Tuning a minibinder against a PHP family hydrolase

A leucine sits on a loop of this target, with valine, phenylalanine, tyrosine and leucine side chains from a 77-residue minibinder gathered around it. The target is a Eubacteriales protein classed with histidinol phosphatase and related hydrolases of the PHP family.

The target sequence, possibly a single domain: MEPQNIYKVELHAHTDETSLCGHVPAAGQVELYLKGGYQCLVLTDHYFPDFFTKLYPGKSWDEYADMLLAGYRAAKKAAEGTALTVLLGFELRSYEGMEDFLCYGMTEEDVYRYPMICQKSVKDMCDFAHQKGWFINQAHPYRDDYAQLHPVKDPTLIDAVEVYNGTPYVHNHNELALEWARKHHVIELSGSDAHRDYGACRGGIAFPYPIYSSQALIEGIKKQDYTLLRTQDEMQY

The starting binder: SAEERAREHRRRRWSSVFNEGYLLELADAHADDPDAREIRALLERAKREGTDEALDAFARKYLELRDSGRFSSLRRQ

The predicted pose of the binder on its target:
């Protein structure tokens, strides 16, 4: 008897508490993902403390770390007593480029301990994440609306690549990402990239068992115990 | 030049942070609201001018409205 992959996990979502471009509060995302039948929501707000220091100057790193954690903490609180598990992640972007990297495995203590990860090169940022035991999933590697994005030239820098990004009305080139992942034997993942209510619950992965920790998530991904989730309701431009 | 490319990179980095389509939709839905009018004007100025000053002015107003709960209030109307 084959196991059913019924425990849905979102891998790419934003809140308006932490992401400058976010438009759904964390509690709203929790409600949307409960209604969508998800068991686990990984929040991956943009890691942009460099913009926080410009726009909200004069704070300590601990205060900027509080801002980075605000969406996650609000979601954890909103999910108390519900069937939804909320996990911490980030969408990292190096100062030197426009490519985005989803990062799983960071703890709240890590956020306070390691300031300004974004001020590393792409290589140094990915190497640093791996030294800490974190997992790197390159987001929407061929998206071309705000910049011409490309997957990393050295596939060993990342652990996975997003072969499905669920952002509606943008040209993600998901088929190119899939071709790249298969050519280079990179783990294939999916995410909604949820910023607005209509963008939630469009992607992710589904396991035959529930996910309660970032360690369990990373282990399940590496074992490839999941199926990809995706939405087919409109064109992938 | 390297300086020109670095300046253009910084401008693209700033502009990629904001979801202008959503903001325009929200502002159009609330055209009588002074905050909606101002954020729309600042966004249009930032797009037209592309200067750090125009981008900073937009970003600061955006965050003022977000931090005061105005976007959530407008969405509930």
């Amino acid at each position: 008897m084959e196991p059913q992959n019924i425990y849905k996990v979102e891998l790419h979502a934003h809140t308006d508490e932490t992401s400058l471009c976010g438009h759904v509060p964390a509690a709203g995302q929790v409600e949307l993902y409960l209604k969508g039948g998800y068991q686990c929501l990984v929040l991956t707000d943009h890691y942009f403390p460099d913009f926080f220091t410009k726009l909200y100057p004069g704070k300590s790193w601990d205060e900027y770390a509080d801002m980075l954690l605000a969406g996650y903490r609000a979601a954890k609180k909103a999910a108390e007593g519900t069937a939804l598990t909320v996990l911490l992640g980030f969408e990292l972007r190096s100062y030197e480029g426009m490519e985005d990297f989803l990062c799983y495995g960071m703890t709240e203590e890590d956020v306070y301990r390691y300031p300004m990860i974004c001020q590393k090169s792409v290589k140094d940022m990915c190497d640093f994440a791996h030294q800490k035991g974190w997992f790197i999933n390159q987001a929407h590697p061929y998206r071309d609306d705000y910049a011409q994005l490309h997957p990393v030239k050295d596939p060993t820098l990342i652990d996975a690549v997003e072969v499905y990004n669920g952002t509606p009305y943008v040209h993600n080139h998901n088929e190119l990402a899939l071709e790249w992942a298969r050519k280079h034997h990179v783990i294939e993942l999916s995410g909604s990239d949820a910023h607005r209510d209509y963008g939630a619950c469009r992607g992710g992965i589904a396991f035959p068992y529930p996910i309660y920790s970032s360690q369990a998530l990373i282990e399940g991904i590496k074992k490839q115990d999941y199926t990809l989730l995706r939405t087919q309701d409109e064109m992938q431009y | 030049s390297a300086e020109e490319r670095a300046r253009e990179h910084r401008r693209r980095r700033w502009s990629s942070v904001f979801n202008e389509g959503y903001l325009l939709e929200l502002a159009d839905a609330h055209a009588d609201d002074p905050d909606a009018r101002e954020i729309r004007a600042l966004l249009e100025r930032a797009k037209r001018e592309g200067t750090d000053e125009a981008l900073d002015a937009f970003a600061r107003k955006y965050l003022e409205l977000r931090d005061s709960g105005r976007f959530s209030s407008l969405r509930r109307q």

All structures and binding effects here are model predictions, not experimental findings. Each round makes substitutions in the incumbent, the best design so far.

Round 1 puts arginine in place of His9 and aspartate in place of Trp14, both in the binder's first helix. His9 touches target Tyr95, Gly97 and Met98, while Trp14 rests against target Lys54 and Leu55. The pair is predicted to weaken binding, and the incumbent stays. No reliable pose emerges, though losing tryptophan's broad nonpolar face is a plausible cost.

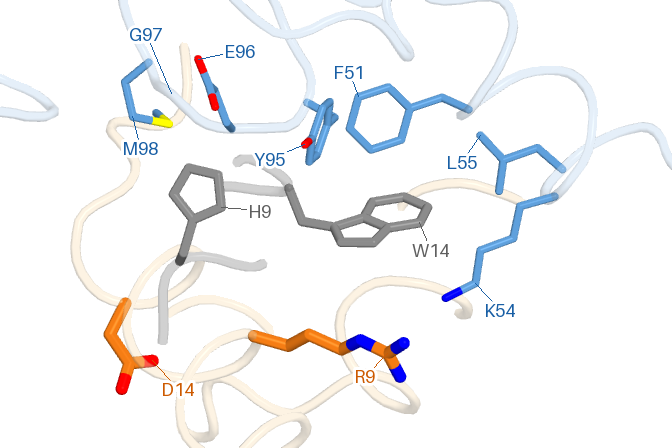
Arginine in place of His9 and aspartate in place of Trp14 near target Lys54, Leu55 and Met98, with old side chains gray, new ones orange and target residues blue. These views use one predicted model apiece and draw its polar contacts as dashes; some don't hold up in repeat predictions, and the text doesn't count them.

Round 2 tries valine in place of Leu63 and asparagine in place of Arg66, in the fourth helix. Leu63 nestles against target Leu20, Leu55 and Tyr56, and Arg66 hydrogen-bonds to the backbone of target Asp16. This is predicted to diminish binding. The variant cannot be placed with confidence, but the shorter side chains may fail to reach their partners.

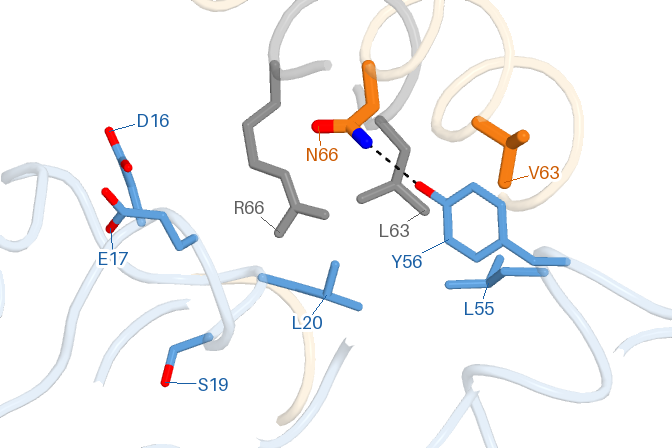
Valine in place of Leu63 and asparagine in place of Arg66, near target Asp16, Leu20 and Leu55.

Round 3 brings tyrosine in place of Arg13 and leucine in place of Asp56. Arg13 forms a salt bridge with target Asp50 and lies near target Arg93; Asp56 pairs with target Lys54. Together they are predicted to strengthen binding, and both are kept. Tyr13 hydrogen-bonds to target Asp50 and meets target Phe48 and Met98, while Leu56 leans on target Lys54 and Leu55. Relieving repulsion between the arginines may help, as may the new nonpolar contact.

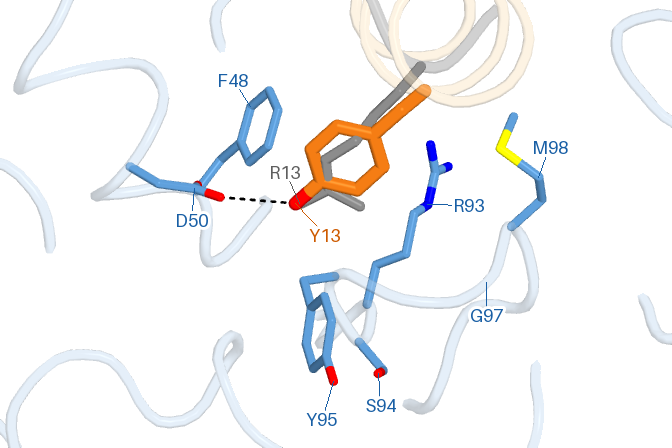
Tyrosine in place of Arg13, among target Phe48, Asp50, Arg93 and Met98.

Round 4 tests lysine in place of Tyr13 and asparagine in place of Arg66. Tyr13 holds the contacts just described, and Arg66 now hydrogen-bonds to the target backbone at Asp16, Ser19, Leu20 and Gly22. The combination is predicted to weaken binding greatly. Without a dependable pose, one can only suspect renewed repulsion near target Arg93 and lost backbone bonds.

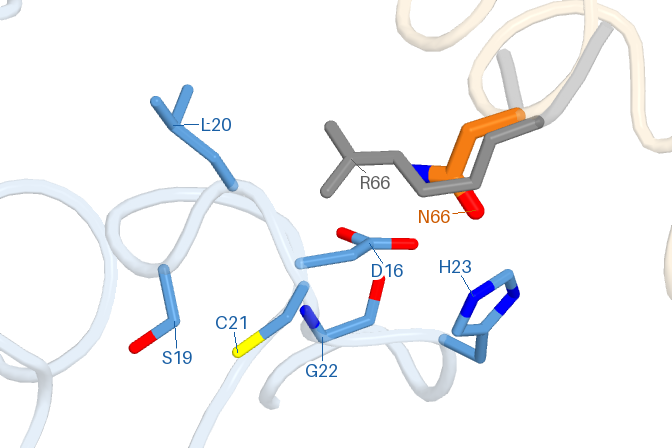
Asparagine in place of Arg66, beside target Asp16, Ser19, Leu20 and Gly22.

Round 5 puts aspartate in place of Asn19, a loop residue that grazes target Cys21 and Tyr169, and lysine in place of the backbone-binding Arg66. These substitutions are predicted to boost binding and join the incumbent. Asp19 hydrogen-bonds to target His23 and forms a salt bridge with target Arg196, while Lys66 preserves the backbone bonds. The new charge pair is a likely contributor, though neither change is tested alone.

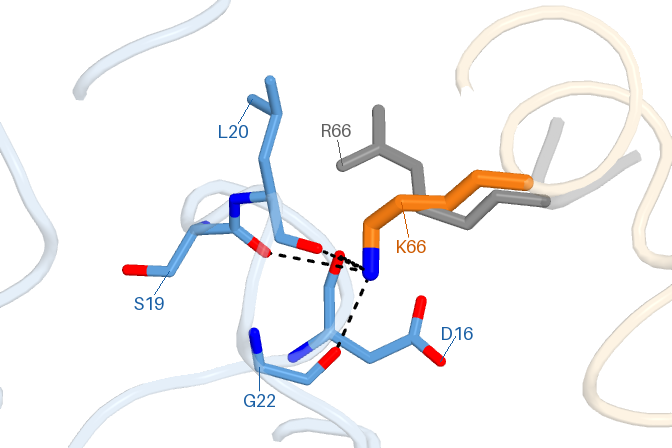
Lysine in place of Arg66, beside target Asp16, Ser19, Leu20 and Gly22.

Round 6 tries glutamate in place of Val17, which lies against target Leu20 and Phe48, and leucine in place of Asp67, which brushes target Tyr56. Binding is predicted to weaken. Glu17 gains a salt bridge with target Arg93 but leaves target Leu20, and Leu67 finds no lasting partner. A charge may be costly in such nonpolar surroundings.

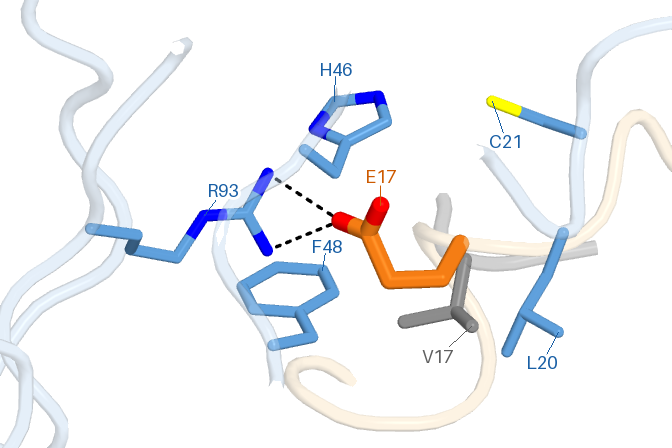
Glutamate in place of Val17, near target Leu20, Phe48 and Arg93.

Round 7 brings leucine in place of Ser16 and aspartate in place of Leu63. Ser16 hydrogen-bonds to target Arg93 and touches target Tyr146; Leu63 covers target Leu20, Leu55 and Tyr56. The pair is predicted to diminish binding sharply. No trustworthy pose results, but burying a carboxylate among leucines is probably expensive, and Leu16 lacks serine's hydroxyl.

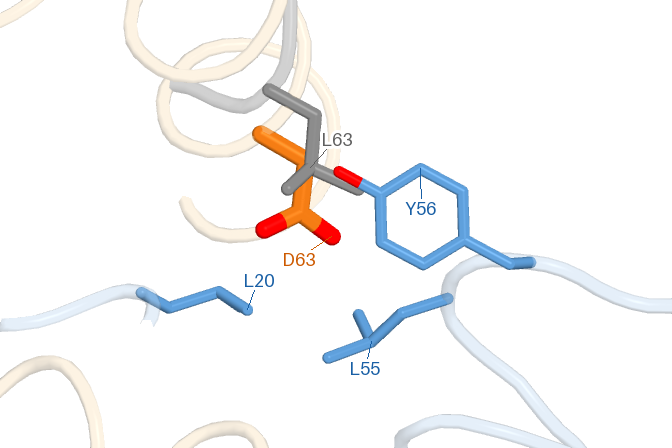
Aspartate in place of Leu63, facing target Leu20, Leu55 and Tyr56.

Round 8 tests glutamate in place of Asp52, a fourth-helix residue with no stable target contact. It is predicted to strengthen binding and is carried forward. Glu52 forms a salt bridge with target Lys54, apparently because one extra methylene brings the same charge within reach.

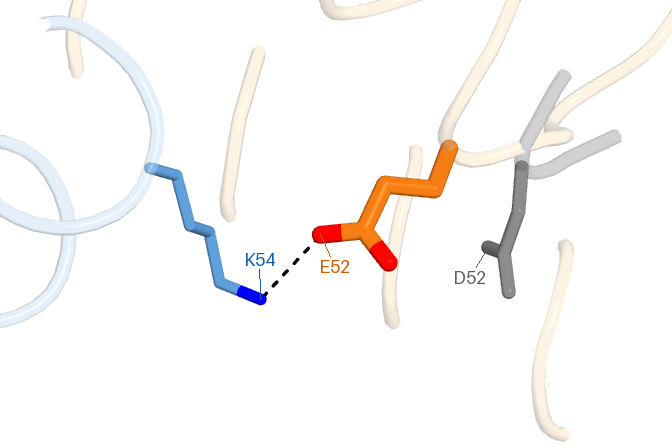
Glutamate in place of Asp52, beside target Lys54.

Round 9 puts phenylalanine in place of Arg12, which skims target Met98 and Tyr146, and leucine in place of Glu25, a second-helix partner of target Arg196. The changes are predicted to diminish binding. Phe12 settles against target Met98, Tyr146 and Ala147, but Tyr13 loses that methionine and the Glu25 salt bridge disappears, which may outweigh the gain.

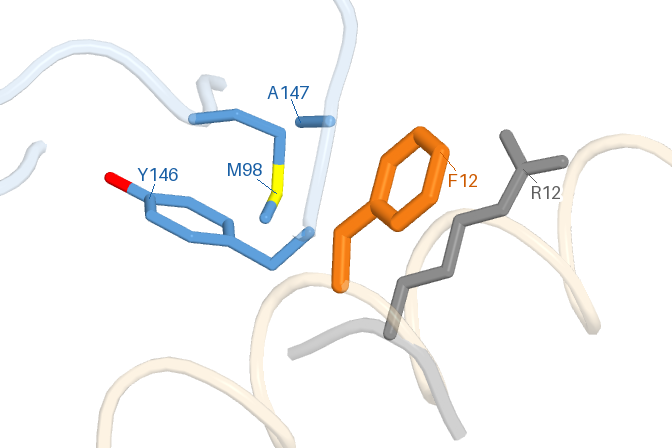
Phenylalanine in place of Arg12, near target Met98, Tyr146 and Ala147.

Round 10 tries tryptophan in place of Tyr13, currently against target Phe51, Arg93 and Met98, and histidine in place of Asp19, which pairs with target Arg196. This is predicted to weaken binding. Trp13 contacts target Phe48, Asp50 and Met98, and His19 meets target Cys21 and His195. The missing salt bridge is one possible cause.

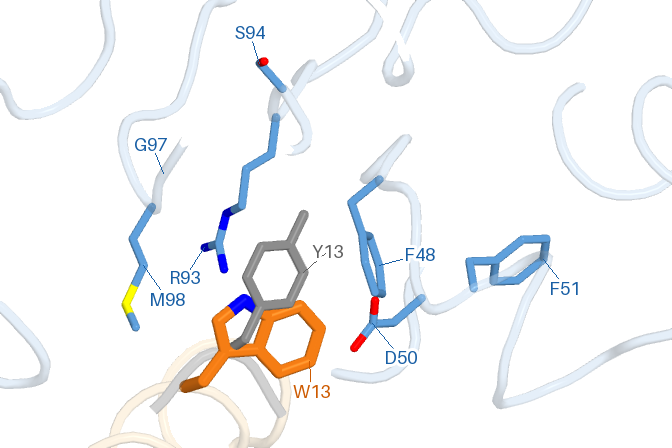
Tryptophan in place of Tyr13, among target Phe48, Asp50, Phe51 and Met98.

Round 11 brings alanine in place of Ser16 and phenylalanine in place of Glu52, the partners of target Arg93 and Lys54 respectively. Binding is predicted to diminish greatly. Ala16 touches target His46 and Phe48, and Phe52 touches target Phe51 and Lys54. The hydrogen bond and salt bridge are gone, and binder Tyr13, Val17 and Phe18 lose contacts too, suggesting a wider disturbance.

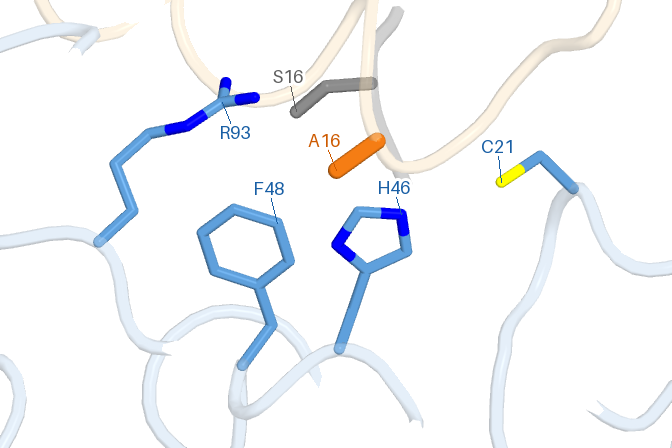
Alanine in place of Ser16, near target His46, Phe48 and Arg93.

Round 12 tests leucine in place of both Glu52, which pairs with target Lys54, and Ala59, which just reaches target Leu55. The two are predicted to weaken binding. Leu52 still touches the lysine and Leu59 meets target Phe51, but Phe18 leaves target Leu20. Added nonpolar bulk seems a poor trade for the salt bridge.

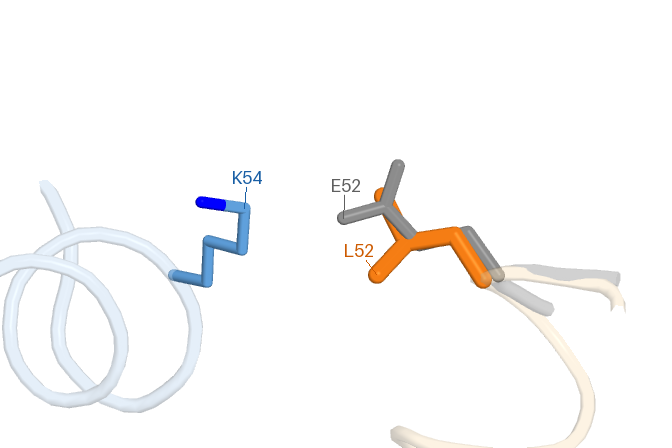
Leucine in place of Glu52, beside target Lys54.

Round 13 puts asparagine in place of Arg10, a first-helix residue without a regular target partner. Predicted binding is essentially unchanged, so the incumbent stands. Asn10 also stays clear of the target.

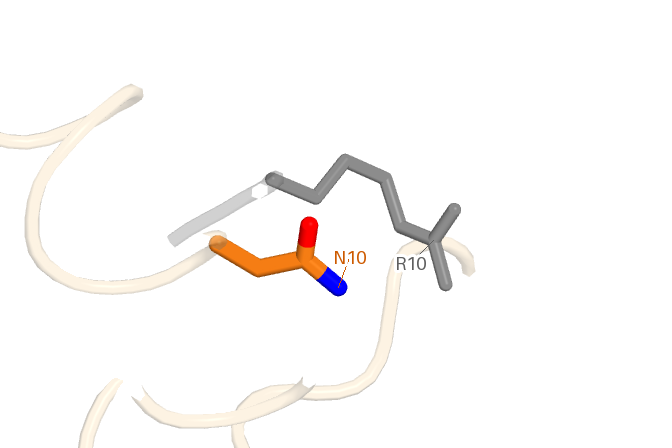
Asparagine in place of Arg10, with no target residue close enough to draw.

Round 14 tries alanine in place of Glu53, which has no lasting target contact, and isoleucine in place of Phe71, which rests on target His23 from the fifth helix. The pair is predicted to boost binding and is retained. Neither new residue engages the target. Tyr13 regains its hydrogen bond to target Asp50 while Lys66 loses some backbone bonds, so the contacts offer no clear explanation.

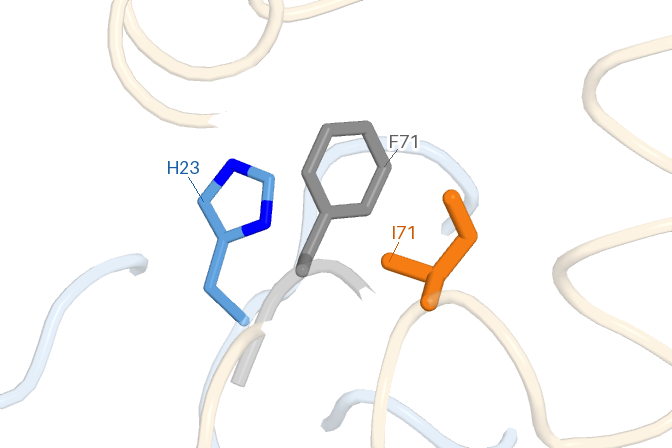
Isoleucine in place of Phe71, near target His23.

Round 15 brings lysine in place of Arg40, off the interface in the third helix, and isoleucine in place of Leu63, against target Leu20, Leu55 and Tyr56. Binding is predicted to strengthen, making this the incumbent. Lys40 stays off the interface, Ile63 keeps the same partners, and Tyr62 gains contact with target Leu20. Isoleucine's shape may suit the patch better, though its effect is not isolated.

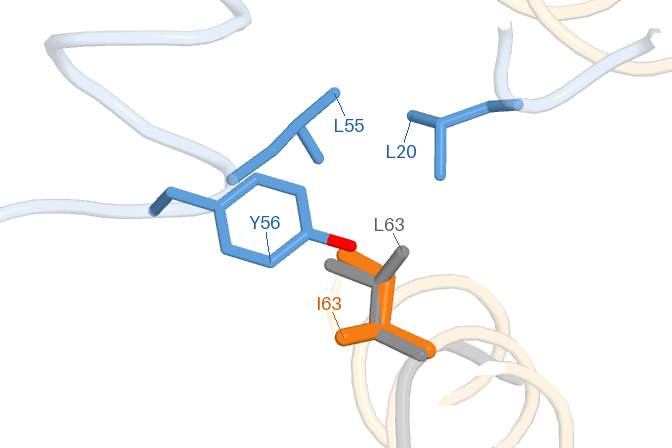
Isoleucine in place of Leu63, facing target Leu20, Leu55 and Tyr56.

Round 16 tests alanine in place of Arg60, which makes no persistent target contact. Binding is predicted to stay about level, and the substitution is dropped. Ala60 likewise finds no partner.

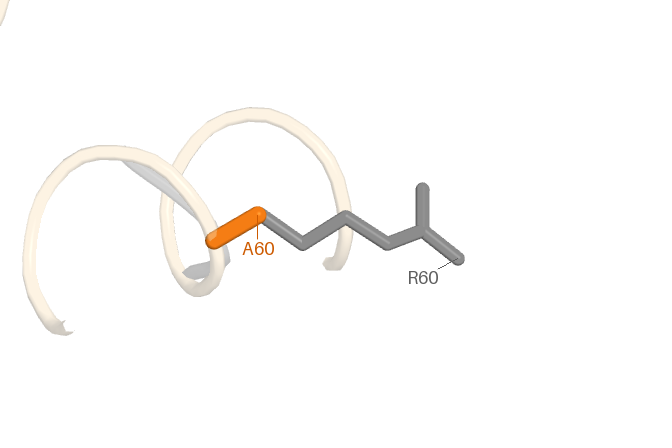
Alanine in place of Arg60, with no target residue close enough to draw.

Round 17 puts glutamate in place of Ala6 and asparagine in place of Arg10, neither of which steadily touches the target. Together they are predicted to diminish binding. The new residues also lack partners, although Trp14 loses target Leu55 and Tyr62 loses its packing on target Leu20 as other contacts form. Since Asn10 was neutral earlier, Glu6 is the likelier cause, by an unclear route.

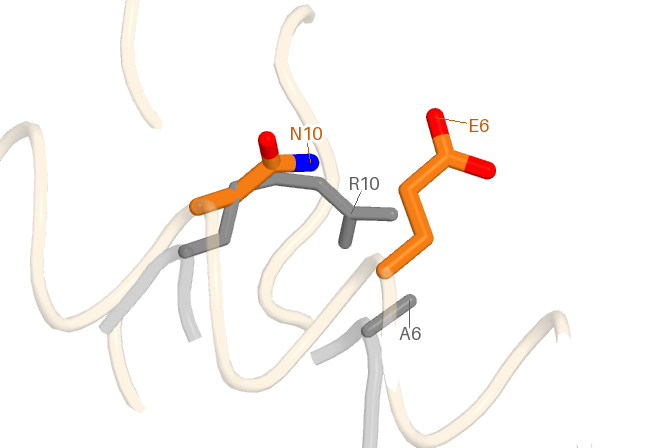
Glutamate in place of Ala6 and asparagine in place of Arg10, with no target residue close enough to draw.

Round 18 tries lysine in place of Ser16, the partner of target Arg93 and Tyr146, and alanine in place of Phe58, which has no stable target contact. This is predicted to weaken binding. Lys16 trades the hydrogen bond for a salt bridge with target Asp145, while Lys66 loses its salt bridge with target Asp16. Removing the phenylalanine ring might also loosen the binder's own fold.

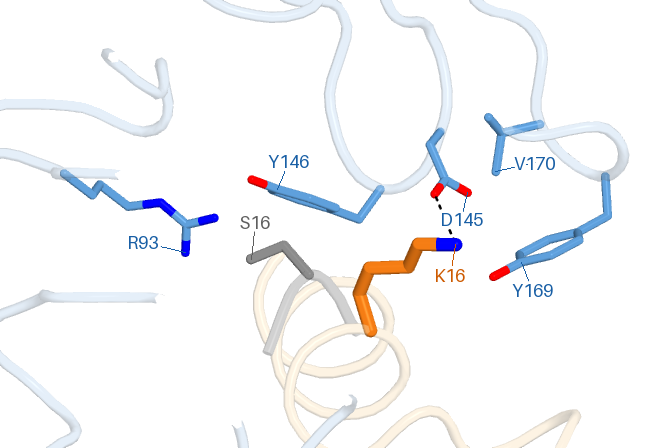
Lysine in place of Ser16, near target Arg93, Asp145 and Tyr146.

The best design comes from round 15. It carries Tyr13, Asp19, Lys40, Glu52, Ala53, Leu56, Ile63, Lys66 and Ile71, which together are predicted to strengthen binding greatly over the start.

Its sequence: SAEERAREHRRRYWSSVFDEGYLLELADAHADDPDAREIKALLERAKREGTEAALLAFARKYIELKDSGRISSLRRQ

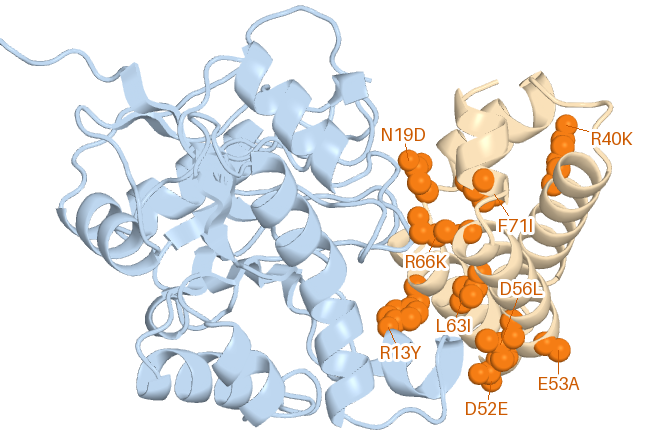
The final complex, with the target pale blue, the binder pale orange and side chains that differ from the start as orange spheres.

The predictions favor a binder that covers target Leu20, Phe48, Leu55 and Tyr56 with nonpolar side chains, here Trp14, Val17, Phe18, Tyr62 and Ile63. Around these they favor tyrosine at binder position 13 facing target Asp50, serine at 16 for target Arg93, aspartate at 19 for target His23 and Arg196, and a long, positive side chain at 66 for the target loop around Asp16. Glutamate at 52, reaching target Lys54, is the only gain demonstrated by a single substitution.

The cautions come from paired substitutions and are less certain. The predictions disfavor acidic residues at binder positions 14, 17 and 63, positive charge at 13, shorter side chains at 63 and 66, replacing Ser16, and giving up salt bridges for nonpolar bulk.